Mutations in a minibinder against a ferredoxin-type protein

The target was a 2Fe-2S ferredoxin-type domain-containing protein from Burkholderiales.

Target sequence: MSATFTVRLQRPGADPAQFEAPGDLPVLLAAERAGLAMESSCRNGTCRSCICLMEAGSVAYRIAWPGLSADEKHEGWILPCVAYATGDLALALPL

Starting binder sequence: SPKAERIRRRLERWFERYGLSEEERERILKWLEDVIAQGGSKKALRVFLLIVLRHIIQHHGMSEEDKREFRRWIREVVAQ

Co-folded model of the target and the binder:
Amino acid sequence: MSATFTVRLQRPGADPAQFEAPGDLPVLLAAERAGLAMESSCRNGTCRSCICLMEAGSVAYRIAWPGLSADEKHEGWILPCVAYATGDLALALPL
Amino acid sequence: SPKAERIRRRLERWFERYGLSEEERERILKWLEDVIAQGGSKKALRVFLLIVLRHIIQHHGMSEEDKREFRRWIREVVAQ
Repeated sequence: MSATFTVRLQRPGADPAQFEAPGDLPVLLAAERAGLAMESSCRNGTCRSCICLMEAGSVAYRIAWPGLSADEKHEGWILPCVAYATGDLALALPL
Repeated sequence: SPKAERIRRRLERWFERYGLSEEERERILKWLEDVIAQGGSKKALRVFLLIVLRHIIQHHGMSEEDKREFRRWIREVVAQ
């Protein structure tokens, strides 16, 4: 069984949610398995519909070119549809 | 608190500059109140302000100069 990480998810105007994300599953799919709706469209890292802010933790991508600008990467924005947790995460959804 | 009131006043200037709707303003300010009620930590305020910045960029557009000014302001809030 691969390593499993705890993801804490903050949503504007709602109580925080928490779910488990195996390190070999995209964070978006782990959230969906836990019954949490996250915005998505392309699910391949190009349309940015799934974007959220990672305030703590780390992720890895298995694609070469996630659709994030240099500023977004510096600020902690991630694309959960193609991001894999490499430790416990604290995420905040956009408005 | 004086810090929260300064943040509110600065946000209202951004709301006016970019023409945010009353619904947008109410949602954002209510969220600020929640952040402050939960302690108003520097980390929580940074998250809040970055998400507001992204919202303005995504739905209203924003000049490169204003993006830099907003980011500078976030750093000031976090440093205090």

All structures and changes in binding described here were predicted by computation, and none was measured.

The first round made R68→Q in helix 4 of the binder, a mutation predicted to be harmless. Neither arginine nor glutamine kept a steady contact with the target, so the charge here appeared dispensable. Elsewhere, binder K43 lost its contact with target E55 at no evident cost. The starting design remained the incumbent, the best so far and the basis for the next round.

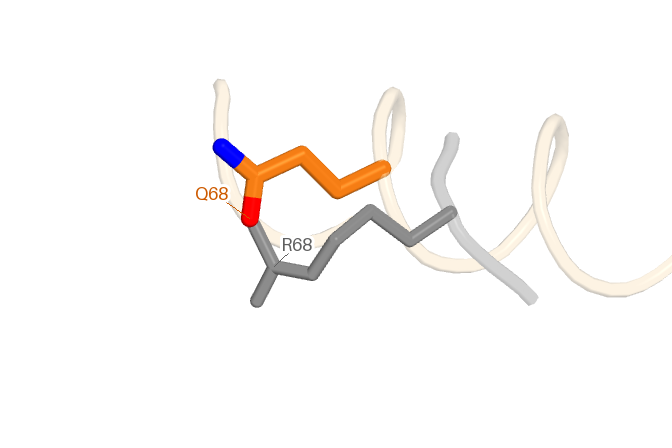
R68→Q, with the old side chain in gray and the new in orange; target residues, blue in the close-ups, are too distant to be drawn here. Only one of the repeated predictions is pictured each time, with dashes for its possible hydrogen bonds; the text follows the consensus of the predictions, so the two can differ.

Round 2 made R46→V in helix 3, for a predicted loss. The arginine had formed a hydrogen bond to the backbone of target E75, which the short, nonpolar side chain of valine cannot do. That bond may have helped to locate the helix, although the variant could not be placed on the target with confidence. R46 stayed.

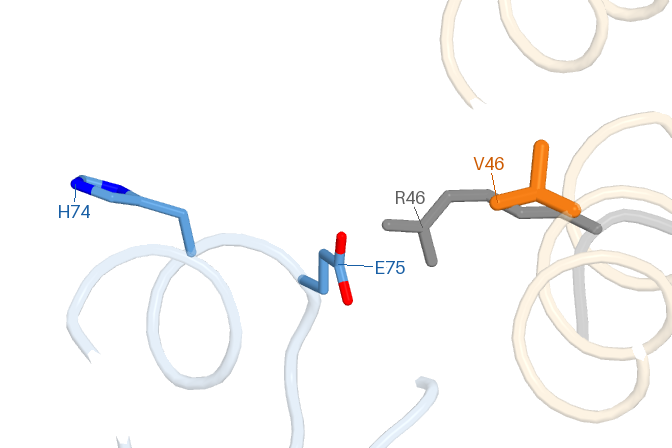
R46→V, shown with target H74 and E75.

In round 3, I56→F in helix 3 left predicted binding about the same. Neither side chain engaged the target steadily, so the larger ring apparently had nothing to add to the interface. The mutation was not carried forward.

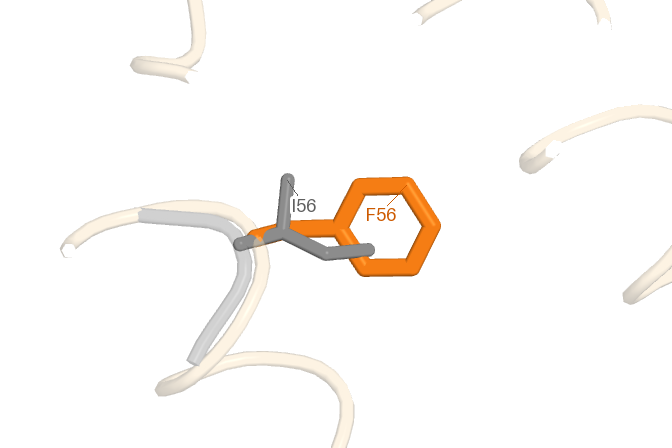
I56→F, with no target residue near enough to be drawn.

Round 4 tried I51→E in the binder's helix 3 and was predicted to weaken binding. The isoleucine had rested against target A92, P94 and L95, a nonpolar patch at the end of the chain. A carboxylate would probably give up water there without finding a compensating partner, but no reliable arrangement of the complex emerged to show this. The incumbent stood.

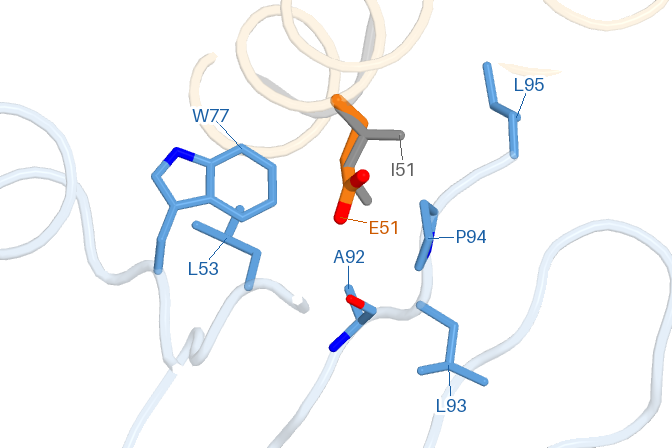
Binder I51→E among target L53, W77, A92, L93, P94 and L95.

Round 5 combined K43→E and L50→P in helix 3 with R71→E in helix 4, and the predicted loss was large. In the incumbent, K43 lay against target E55, L50 against target L53 and E75, and R71 formed a salt bridge with that same E75. Both charge reversals would set an acid beside an acid, while proline tends to disrupt a helix. Any of these could have contributed, and the variant's placement was too uncertain to say more. All three were discarded.

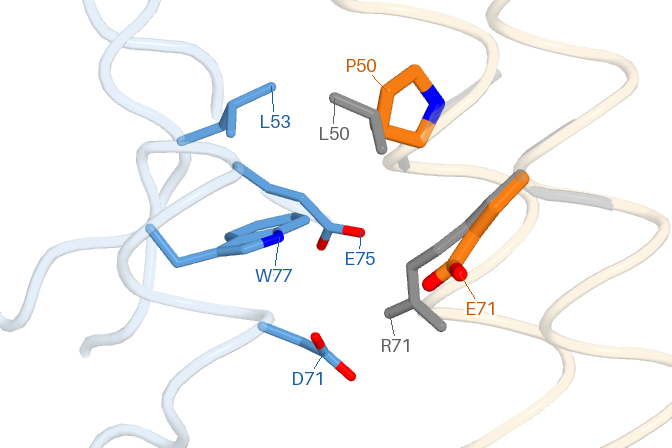
L50→P and R71→E, with the variant laid onto the earlier design's pose beside target L53, D71, E75 and W77.

The binder mutation I51→T, in round 6, was expected to hurt. Threonine branches like isoleucine but is smaller and carries a hydroxyl, so it would offer less nonpolar surface to target A92, P94 and L95. Its own contacts could not be established. Taken with the glutamate result, this suggested that even uncharged polarity suited the patch poorly, and isoleucine was retained.

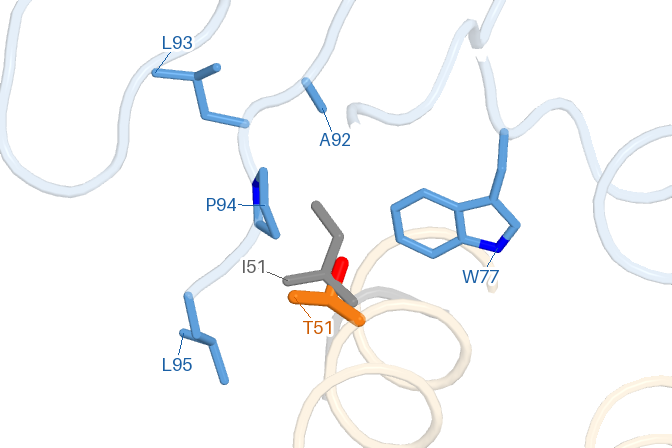
Binder I51→T, shown with target W77, A92, L93, P94 and L95.

Round 7 introduced L50→Y, which was predicted to be harmful. Leucine had fitted against target L53 and E75, whereas the tyrosine variant had no dependable binding position. The longer, rigid ring may have been too bulky for the space. Leucine stayed.

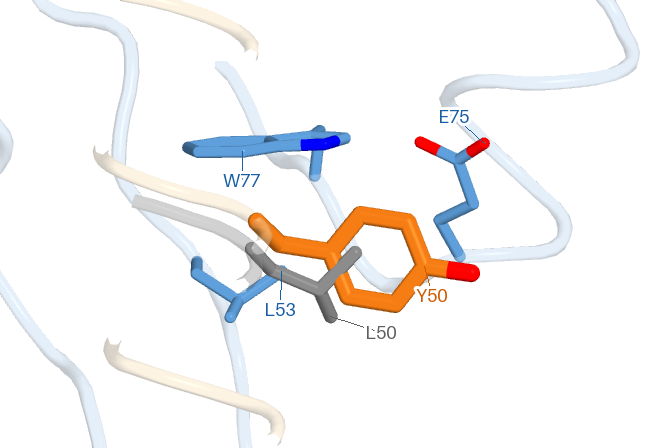
L50→Y beside target L53, E75 and W77.

K43→Q, in round 8, was predicted to be neutral. Glutamine lay against target E55 just as lysine had, which suggested that this contact did not depend on a positive charge, despite the acidic partner. The starting design was still the incumbent.

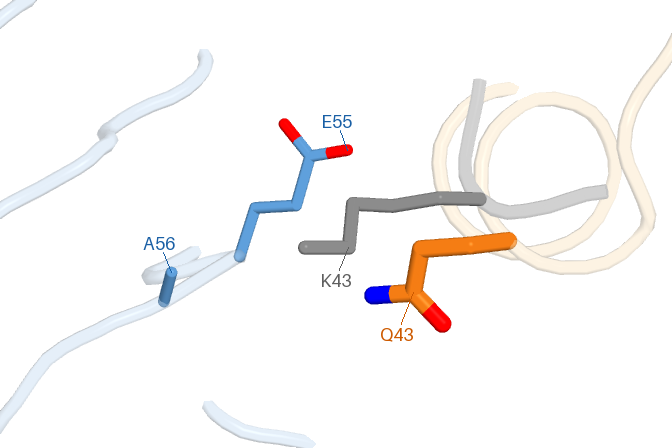
K43→Q beside target E55 and A56.

Round 9 made R54→F in helix 3, for a predicted gain. The arginine had touched target I51 and W77, but it also held its positive charge close to target R48. Phenylalanine kept both contacts, added one with target P94 and removed the like-charge pairing. Relief of repulsion and better nonpolar packing were both plausible causes. This variant became the incumbent.

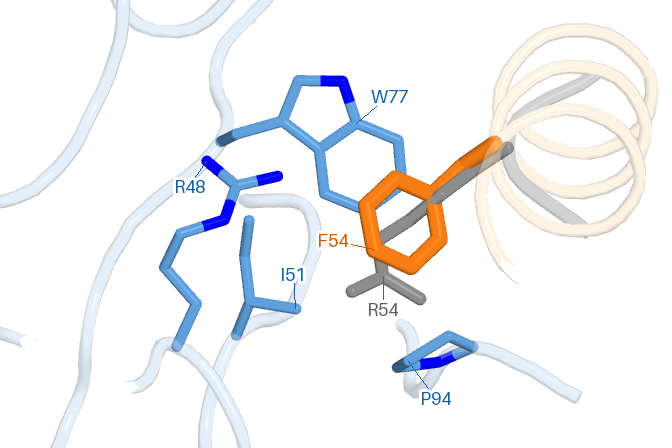
R54→F among target R48, I51, W77 and P94.

In round 10, I36→M in helix 2 brought no appreciable change in predicted binding. The position had no lasting contact with the target, whether it held the branched isoleucine or the more flexible methionine. The mutation was not kept.

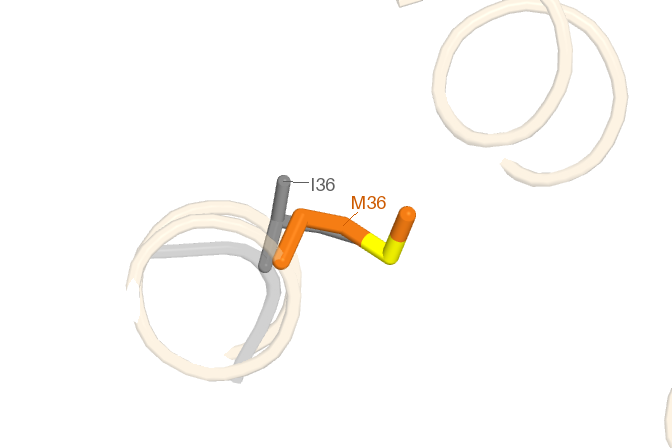
I36→M, with no target residue within drawing distance.

Round 11 tried W31→Y in helix 2 and was predicted to strengthen binding. In the incumbent, tryptophan touched only target L95. Tyrosine preserved that contact, lay against target P12 and formed a hydrogen bond with target Q10. A smaller ring with a polar tip seemed to suit a site where nonpolar side chains adjoined an amide. Y31 joined F54 in the new incumbent.

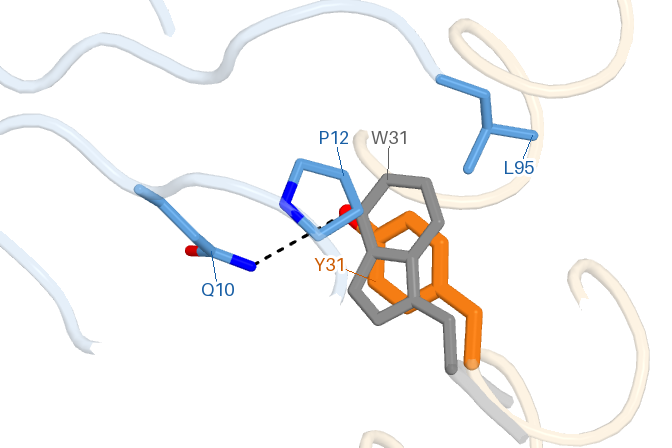
W31→Y, shown with target Q10, P12 and L95.

The mutation in round 12, F54→D, was expected to hurt. Of the phenylalanine's contacts with target I51, W77 and P94, aspartate retained only W77. A negative charge might seem a natural match for nearby target R48, but no salt bridge appeared. Covering the nonpolar surface probably mattered more than offering an opposite charge, and F54 stayed.

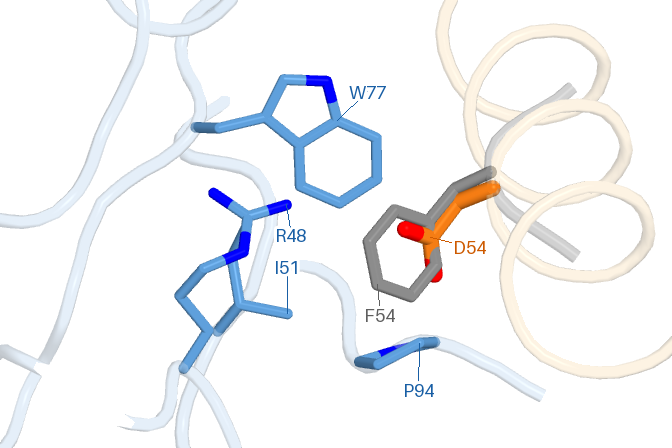
F54→D among target R48, I51, W77 and P94.

Round 13 combined K43→N, F48→M and F54→M, all in helix 3, and together they were predicted to be helpful. N43 only grazed target E55, where lysine had made fuller contact, and position 48 had no steady partner before or after. M54 held on to target I51 and W77 and exchanged P94 for E72.

Other contacts shifted as well. Binder Q58 settled against target R48 and formed hydrogen bonds with both its backbone and its side chain, while binder Y31 lost its bond to target Q10. The flexible methionine may have let Q58 approach, but no variant separated the three mutations, so the credit belonged to the set. All three passed into the new incumbent.

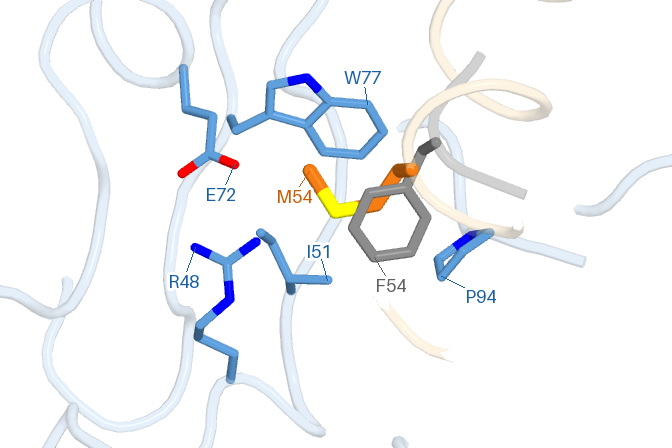
F54→M among target R48, I51, E72, W77 and P94.

Round 14 made Y31→F in helix 2 with V47→F and L50→F in helix 3, and was predicted to weaken binding greatly. Position 31 moved from target P12 to L95. F47 reached the same target residues as valine, L53 and E55, while F50 kept target E75 but lost L53. Binder I51 picked up L53, yet the bond from binder R46 to the target E75 backbone disappeared, as did the contact of binder H55 with target L95. Two added rings on neighbouring turns may have displaced the helix, in keeping with the earlier tyrosine at position 50, though no single mutation could be blamed. The incumbent stood.

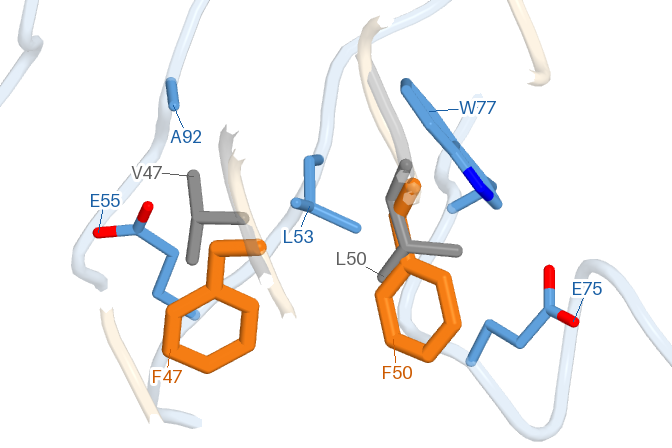
L50→F and V47→F, shown with target L53, E55, E75, W77 and A92.

In round 15, Y31→R, M54→Y and R71→H produced a large predicted loss. R31 gave up target P12 and only brushed Q10 and L93. Y54 touched target I51, W77 and P94, as phenylalanine once had, but no longer E72. The incumbent's R71 formed salt bridges with both target D71 and E75, and histidine replaced these with a hydrogen bond to E75. Binder Q58 also lost its hydrogen bonds to target R48, and binder R27 its contact with target L95. The cost was plausibly spread over several sites, and the set was rejected.

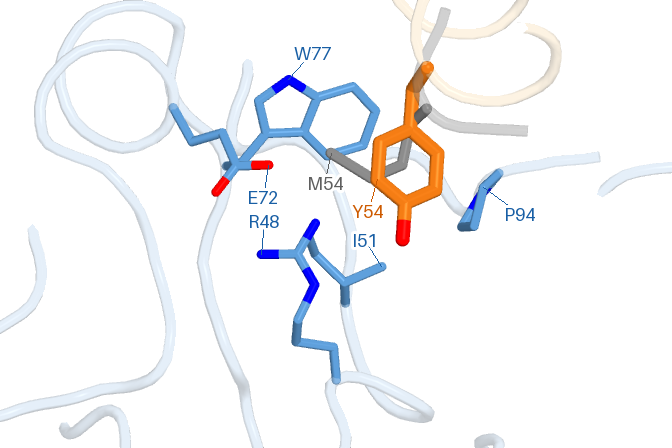
M54→Y among target R48, I51, E72, W77 and P94.

Round 16 introduced I51→R in the binder, which was predicted to be harmful. Isoleucine had lain against target P94 and L95. Arginine touched target A92 and L95 and bonded to the backbone of L93, while binder H55 gained a hydrogen bond to the L95 backbone. However, helix 2 lost its hold, with R27 and I28 leaving target L95 and Y31 leaving target P12. The new hydrogen bonds apparently did not repay the lost packing, and isoleucine was retained.

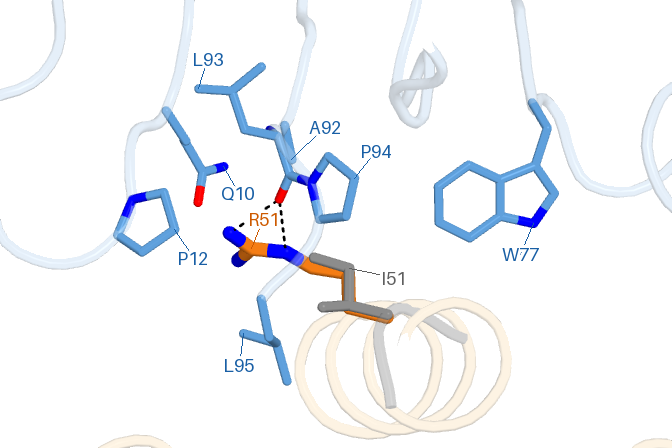
Binder I51→R, shown with target Q10, P12, W77 and A92 through L95.

Round 17 combined R27→K and I28→L in helix 2 with M54→Q, and was expected to hurt severely. K27 lost the arginine's contact with target L95, although L28 preserved its own. Q54 kept target I51 and W77, lost E72 and formed a hydrogen bond with R48. Meanwhile, binder I51 came away from target P94 and L95, and binder H55 from L95. The loosened grip on the end of the target chain was a likely cause, but it could not be traced to one mutation. None was kept.

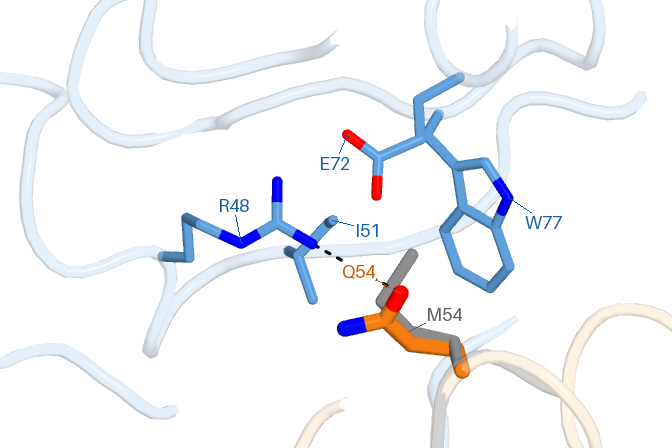
M54→Q among target R48, I51, E72 and W77.

The best design overall was the incumbent from round 13, which differed from the start by W31→Y, K43→N, F48→M and R54→M. Its predicted gain over the starting design was large, and its interface was modelled with confidence.

Final binder sequence: SPKAERIRRRLERWFERYGLSEEERERILKYLEDVIAQGGSKNALRVMLLIVLMHIIQHHGMSEEDKREFRRWIREVVAQ

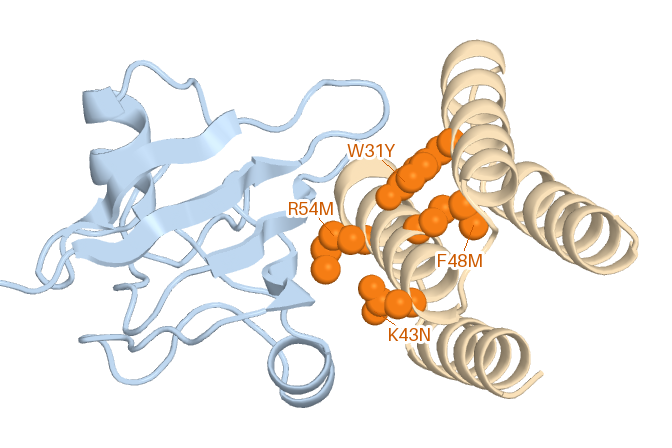
The whole final complex, with the target in pale blue, the binder in pale orange and the side chains that differ from the start as orange spheres.

The predictions favored a binder with a nonpolar face on helix 3. Its V47 and L50 covered target L53, its I51 met target P94 and L95, and its position 54 lay on target I51 and W77. Isoleucine at binder position 51 was preferred to acidic, basic and small polar replacements, and leucine at 50 to tyrosine. At 54, phenylalanine did better than arginine or aspartate, and methionine served in the best combination. Binder R27, I28 and H55 gathered around target L95, while tyrosine, preferred to tryptophan at 31, met target P12.

Around this core, the favored design had long polar side chains: R46 for the target E75 backbone, Q58 for target R48, and R71 for the acidic target pair D71 and E75. Position 43 tolerated neutral amides, and the mutations tried at 36, 56 and 68 made little difference. The predictions argued against charge at binder positions 51 and 54 and against shortening R46 to valine. With less certainty, because the mutations came in groups, they also discouraged proline or crowded rings in helix 3 and the removal of the positive charge at 71. Variants that gained a hydrogen bond while giving up packing around target P94 and L95 were predicted to bind more weakly.